The target is the asymmetrical bis(5'-nucleosyl)-tetraphosphatase of Candidatus Sungbacteria. The site of interest lies mostly on its β-strands and mixes hydrophobic and charged side chains.

Target sequence: MTAHIERSAGAVVFCGSGRSRRYLLLHHARKGPAPKEYWSFPKGHIEKGETSEDAARREIAEESGLWDVKIIPGFRAGERYIYTWRGKKTLKFVVWFVARTREKKITLSREHIGGVWLPYADAYKKVFYPGTKRILKKADTFLNRIAKSKTRR

Starting minibinder, 66 residues: EETFTEEDFKFFSPEESIEILAEFMIYFKDEKGSPIYKQFEELFIEFVEEEGITPEEALERVRKKQ

Predicted starting complex, target first:
Amino acid sequence: MTAHIERSAGAVVFCGSGRSRRYLLLHHARKGPAPKEYWSFPKGHIEKGETSEDAARREIAEESGLWDVKIIPGFRAGERYIYTWRGKKTLKFVVWFVARTREKKITLSREHIGGVWLPYADAYKKVFYPGTKRILKKADTFLNRIAKSKTRR
Amino acid sequence: EETFTEEDFKFFSPEESIEILAEFMIYFKDEKGSPIYKQFEELFIEFVEEEGITPEEALERVRKKQ
């Protein structure tokens, strides 16, 4: 067998509302085949016995210290990656959630060298990979849509 | 587990799913006899049939992007 399948879950974590909304970005040290450090969202492998939501909550807590988050229902987005590493083809799926926190204090894991809260435009510029930009845009659009629904009640 | 199912694609639009599966089939073209390729092919056929396009049309769209 020459293929390997990896499944991960993560979340676009935000705090605040309207114009005060800020997104969490974590500064990742070089990891695996990635050649350089980069800014992204909390994410990691789904472990045996976990739902994708459980994995996302666990990874948020482990990477940022934010253990009391609320996953917002109605948002799910997927990514896929295909690459070859050391002669093995890897297929990787990532499922993304959106999670709210009321706590801004971050406690980083050893694998992360920074954390920042940024408004959408600054966060969009700071994330490097096009796929990460796409997920952020989907999350921001979703959050804007439900904010408008609530004000029309 | 090391198998694909339609659950892996529920987060994508039907058009996105077709594109992804076509990309996988092209990437694995040297392994057409493998179990993993057969899984891609089976899912790919199901998705294109539901969308009313031919497998050839879907594969050609992905090849043009390369």

All structures and binding effects here are computed, not measured. Each mutant is built on and compared with the incumbent, the best design so far, and its mutations carry forward only if it takes over.

## Mutant 1

Binder loop residues F9 and E31 have no assignable contacts, since the starting design cannot be placed reliably. Might F9→W + E31→W be expected to bind more poorly?

Result: Yes, poorer binding is expected. Placement stays uncertain, so contacts offer no explanation.

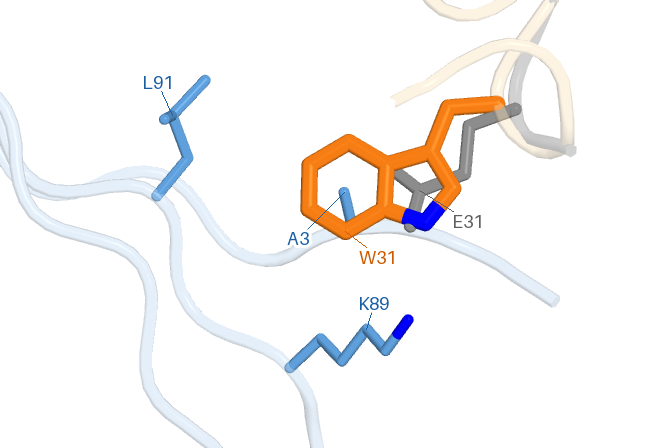
E31→W near target A3, K89 and L91 (blue), with the old side chain gray, the new one orange and the old binder laid onto the new pose. In every panel, a dashed line is a polar contact in that particular model; the text follows the consensus of the predictions, so the two can differ.

## Mutant 2

Binder E2, in a loop, and F28, in helix 1, also lack known partners. Is E2→Y + F28→Y predicted to gain or lose affinity?

Result: It loses predicted affinity, with no dependable structure to show why.

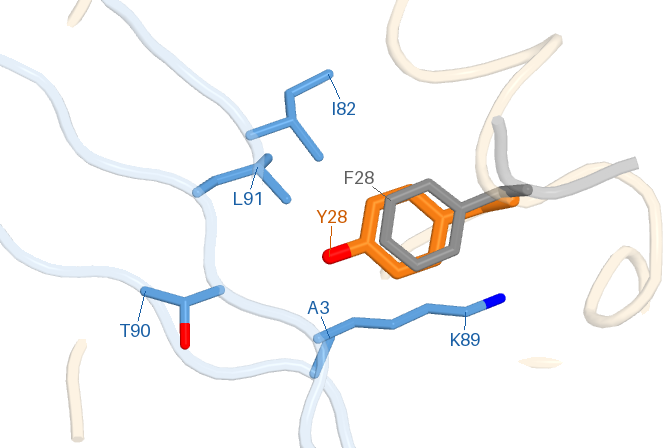
F28→Y near target A3, I82, K89, T90 and L91.

## Mutant 3

Binder F4 and K10 are loop residues, their partners likewise unknown. Does F4→I + K10→A weaken predicted binding?

Result: No, it strengthens it, and this mutant becomes the incumbent. A defined pose emerges, with I4 against target F93 and A10 making no lasting contact. Isoleucine may suit that aromatic surface, though removing the lysine could also help.

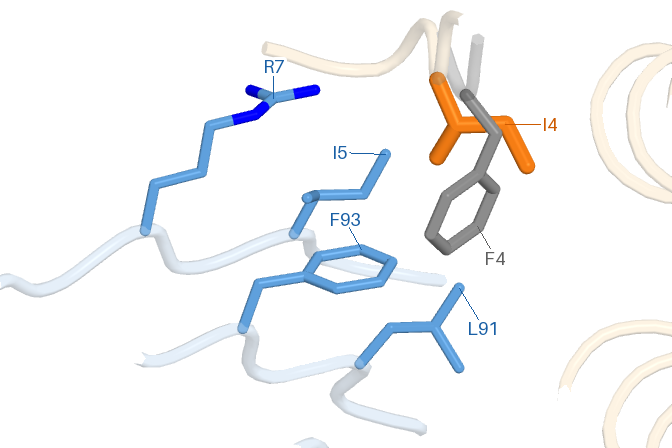
F4→I near target I5, R7, L91 and F93.

## Mutant 4

In the binder's opening loop, E1 grazes target I5 and R7, and T3's backbone hydrogen-bonds to R7. Might E1→N + T3→E be expected to bind more poorly?

Result: No; predicted binding is similar, and the incumbent stays. N1 brushes R7 and E3 keeps the bond, probably because a backbone contact depends little on the side chain.

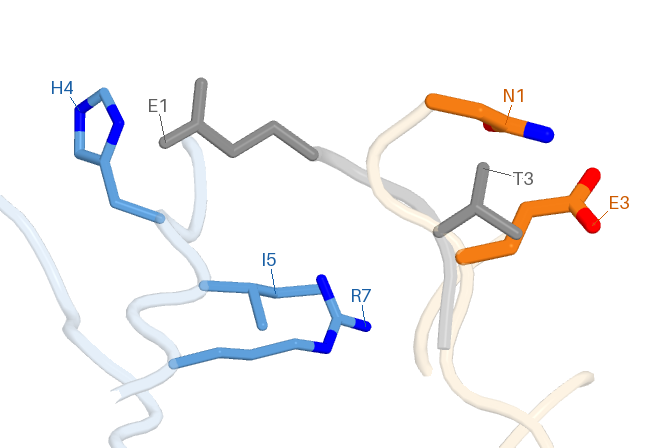
E1→N + T3→E near target H4, I5 and R7.

## Mutant 5

Binder loop residue F12 rests on target G78 and E79, while E1 only skims the surface. Is E1→M + F12→V predicted to gain or lose affinity?

Result: It loses much predicted affinity, and its pose becomes uncertain. F12 is the likelier cause, since valine cannot cover a strand as a flat ring can.

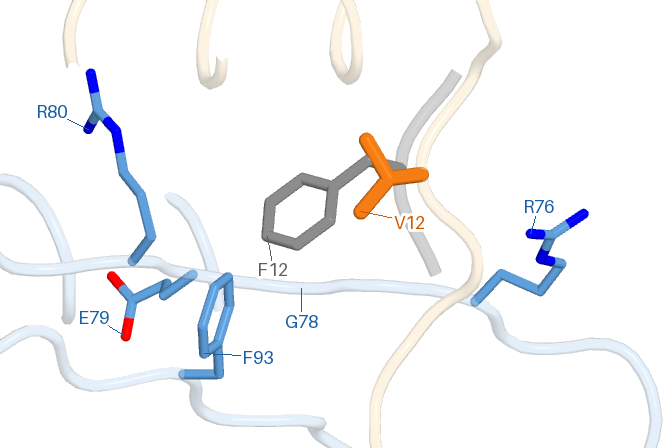
F12→V near target G78, E79 and F93, with the mutant laid onto the incumbent's pose.

## Mutant 6

In binder helix 1, I20 leans on target R80 and E23 forms a salt bridge with it. Does I20→D + E23→Y weaken predicted binding?

Result: Yes, severely, leaving no reliable pose. Arginine offers a hydrocarbon stem and a charged tip, and this pair plausibly removes a partner for each.

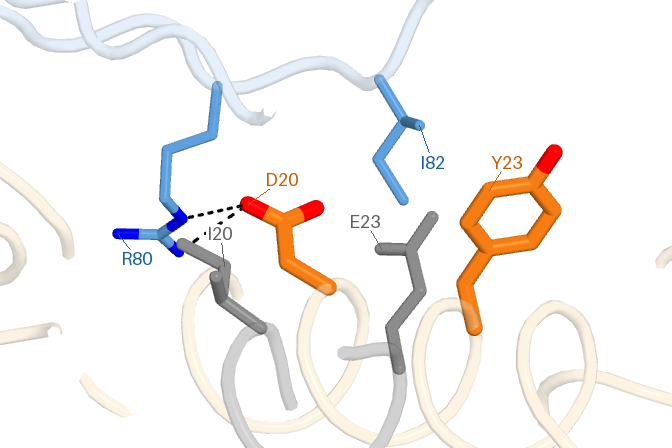
I20→D + E23→Y near target R80 and I82.

## Mutant 7

Binder F24, in helix 1, contacts target R80, I82, L91 and F93; binder E31 touches target M1 and pairs with K89. Might F24→N + E31→K be expected to bind more poorly?

Result: Yes, far poorer binding is expected, with no clear placement. Polar asparagine may suit the hydrophobic patch badly, and lysine may repel K89.

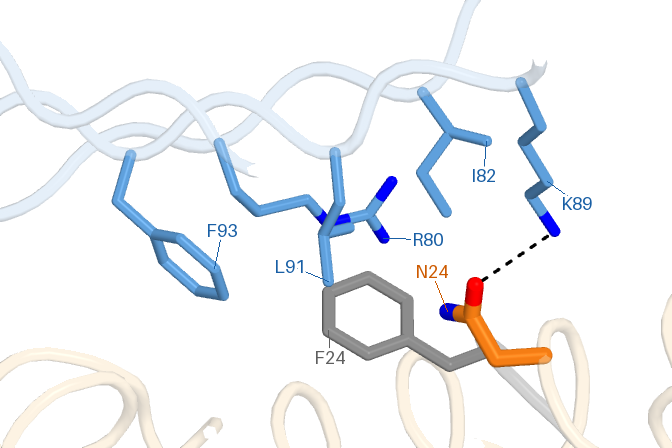
F24→N near target R80, I82, L91 and F93.

## Mutant 8

Binder E1 lightly touches target I5 and R7, while E23 pairs with target R80. Is E1→L + E23→D predicted to gain or lose affinity?

Result: It loses predicted affinity. L1 finds no steady partner, and D23 keeps the bridge. Binder E2 gains contact with target I5, but F11 loses its backbone bond to target G78. The shorter acid may shift the binder, though these contacts do not settle the cause.

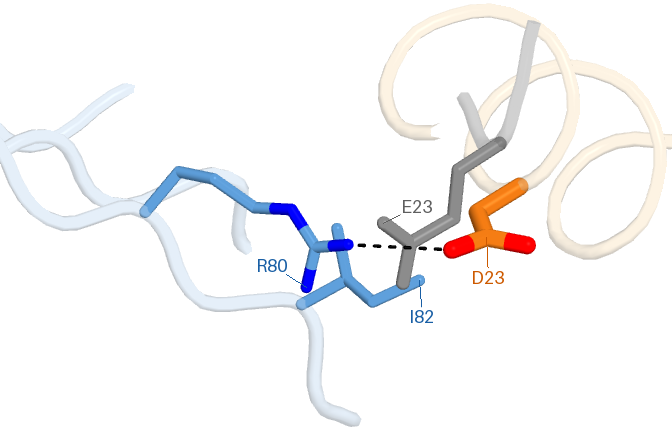
E23→D near target R80 and I82.

## Mutant 9

Binder loop residue D8 bridges to target R7 and touches F93; I36, in helix 2, grazes target A3 and I5. Does D8→Y + I36→V weaken predicted binding?

Result: Yes, it does, and the pose becomes unreliable. Losing the charge opposite R7 is a plausible reason.

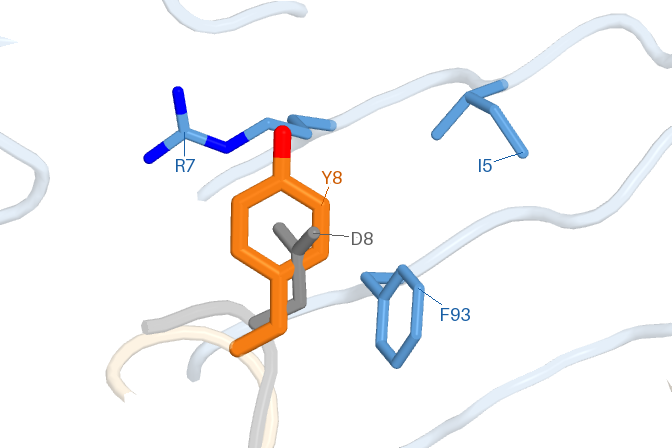
D8→Y near target I5, R7 and F93.

## Mutant 10

Binder loop residue F11 lies against target R76 and V95, its backbone bonded to G78. Binder F24 covers target R80, I82, L91 and F93. Might F11→P + F24→V be expected to bind more poorly?

Result: No; it is predicted to bind better and becomes the incumbent. P11 keeps R76 and V95 without the backbone bond, and V24 touches only L91. Binder F12 gains target F93, E19 bridges to R80, and E23 reaches I82. Meanwhile, binder F28 leaves I82 and L91, and E31 loses its K89 bridge. Smaller side chains may let the binder settle differently, but neither mutation can be credited alone.

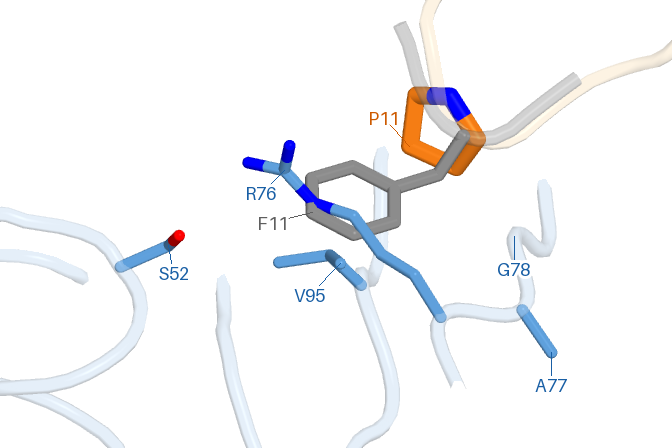
F11→P near target R76, G78 and V95.

## Mutant 11

Binder E23 now engages target R80 and I82, while F28 sits against target A3, K89 and T90. Is E23→Q + F28→Y predicted to gain or lose affinity?

Result: Predicted affinity falls sharply, and no trustworthy pose remains. Glutamine cannot form the salt bridge, and tyrosine's hydroxyl may fit poorly; either could be responsible.

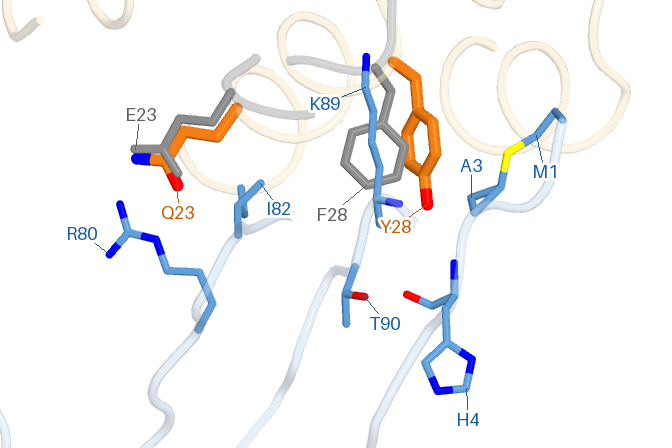
E23→Q + F28→Y near target A3, R80, I82, K89 and T90, with the mutant laid onto the incumbent's pose.

## Mutant 12

Binder P11 touches target R76 and V95, and E31 touches only target M1. Does P11→D + E31→L weaken predicted binding?

Result: No, it greatly strengthens it, giving a new incumbent. D11 forms a salt bridge with R76, and L31 contacts target M1 and A3. Binder V24 gains target I82, while F40 leaves L91. Both mutations plausibly suit their surroundings: an acid beside arginine, and leucine beside nonpolar residues.

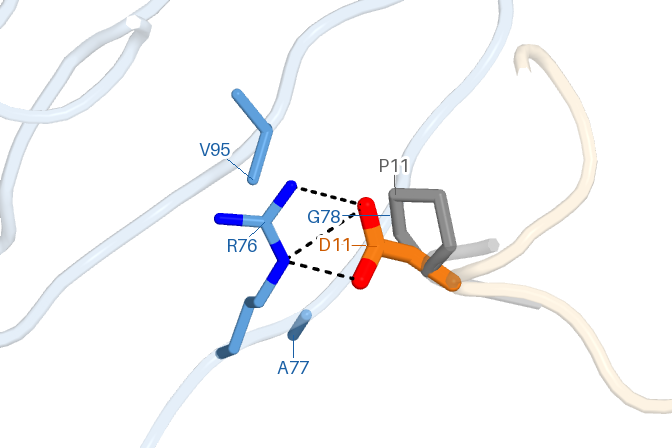
P11→D near target R76, A77, G78 and V95.

## Mutant 13

Binder D11 pairs with target R76, and I36 rests on target I5. Might D11→P + I36→V be expected to bind more poorly?

Result: Yes, poorer binding is expected. P11 returns to R76 and V95, and V36 moves to target A3. Binder F40 regains target L91, while V24 loses I82. The missing salt bridge probably matters, although shortening I36 may contribute.

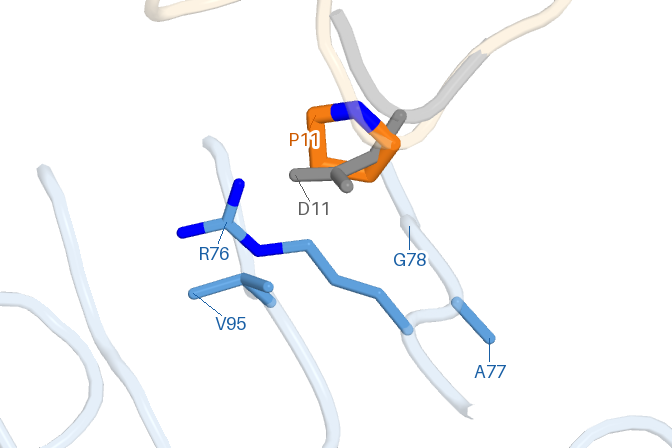
D11→P near target R76, A77, G78 and V95.

## Mutant 14

Binder E2 lies against target H4 and I5, hydrogen-bonding to both, while I4 meets target F93. Is E2→L + I4→V predicted to gain or lose affinity?

Result: It loses predicted affinity. L2 touches target A3, H4 and I5 without those bonds, and V4 merely brushes I5 and R7. Binder D11 gains a backbone bond to target G78 and F40 reaches L91, but V24 leaves I82 and L91. The lost bonds and packing apparently outweigh the gains.

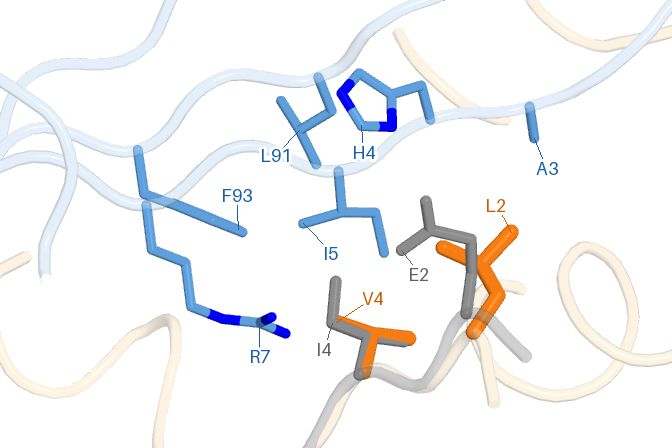
E2→L + I4→V near target H4, I5, R7 and F93.

## Mutant 15

In binder helix 1, E19 now only skims target R80, while F28 contacts target A3, K89 and T90. Does E19→P + F28→Y weaken predicted binding?

Result: Yes, greatly, and placement becomes uncertain. Proline may disrupt the helix. F28→Y also accompanies a predicted loss whenever it appears, but is never tested alone.

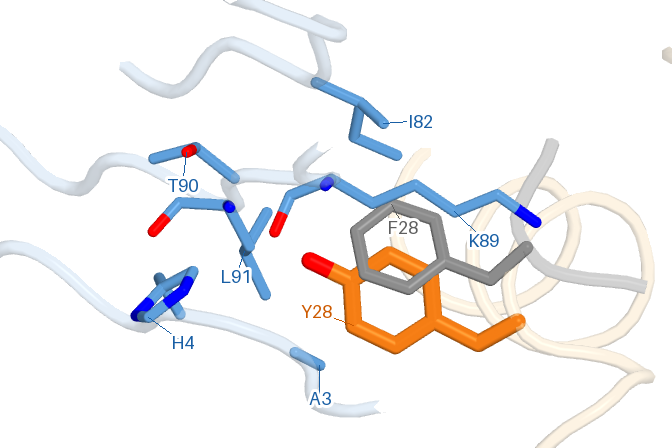
F28→Y near target A3, K89 and T90.

## Mutant 16

Binder I4 and D8 both touch target F93, and D8 pairs with target R7. Might I4→A + D8→N be expected to bind more poorly?

Result: Yes, far poorer binding is expected, without a dependable pose. Removing hydrophobic bulk and charge together probably loosens this loop's hold.

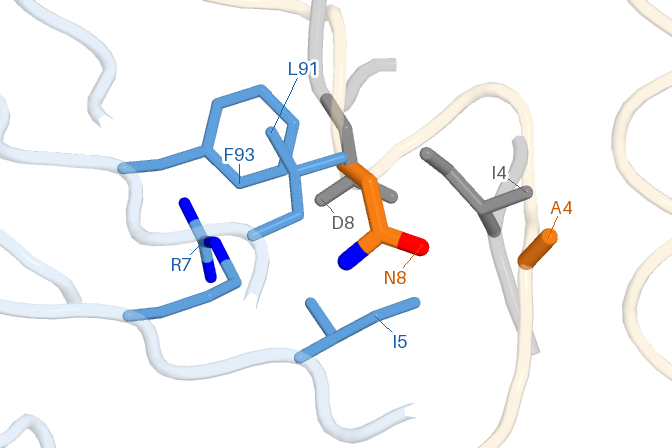
I4→A + D8→N near target I5, R7, L91 and F93.

## What the predictions favor

The best design is mutant 12, carrying F4→I + K10→A + F11→D + F24→V + E31→L. It has a confidently modelled interface and is predicted to bind far better than the start.

Final sequence: EETITEEDFADFSPEESIEILAEVMIYFKDLKGSPIYKQFEELFIEFVEEEGITPEEALERVRKKQ

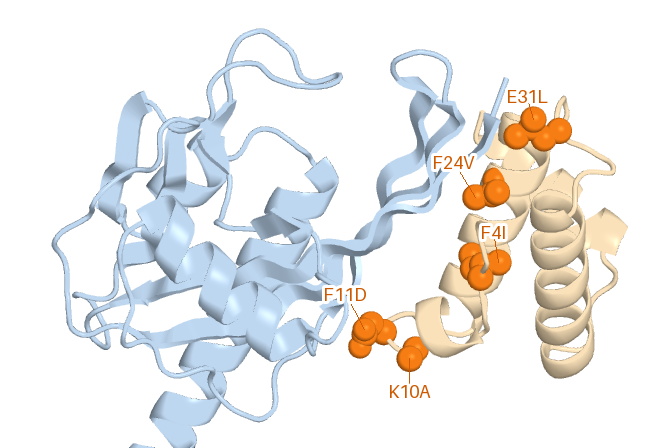
The final complex, with the target pale blue, the binder pale orange and side chains that differ from the start as orange spheres.

Because mutations come in pairs, preferences at single positions are inferences. The predictions favor acids facing the target's arginines: binder D8 with R7, D11 with R76 and E23 with R80. They also favor a hydrogen-bonding side chain at binder position 2, beside target H4 and I5.

Around these, they favor hydrophobic side chains of suitable size: binder I4 on target F93, aromatic F12 over G78 and E79, I20 along R80, compact V24 on I82 and L91, F28 by A3, K89 and T90, L31 on M1 and A3, and I36 on I5. Binder F9, Y27, D30 and F40 also make contacts, but no mutant tests them in a defined pose.

The predictions disfavor neutralizing the paired acids, shrinking I4 or F12, placing polar residues at positions 20 or 24, adding a hydroxyl to F28, and putting proline in helix 1.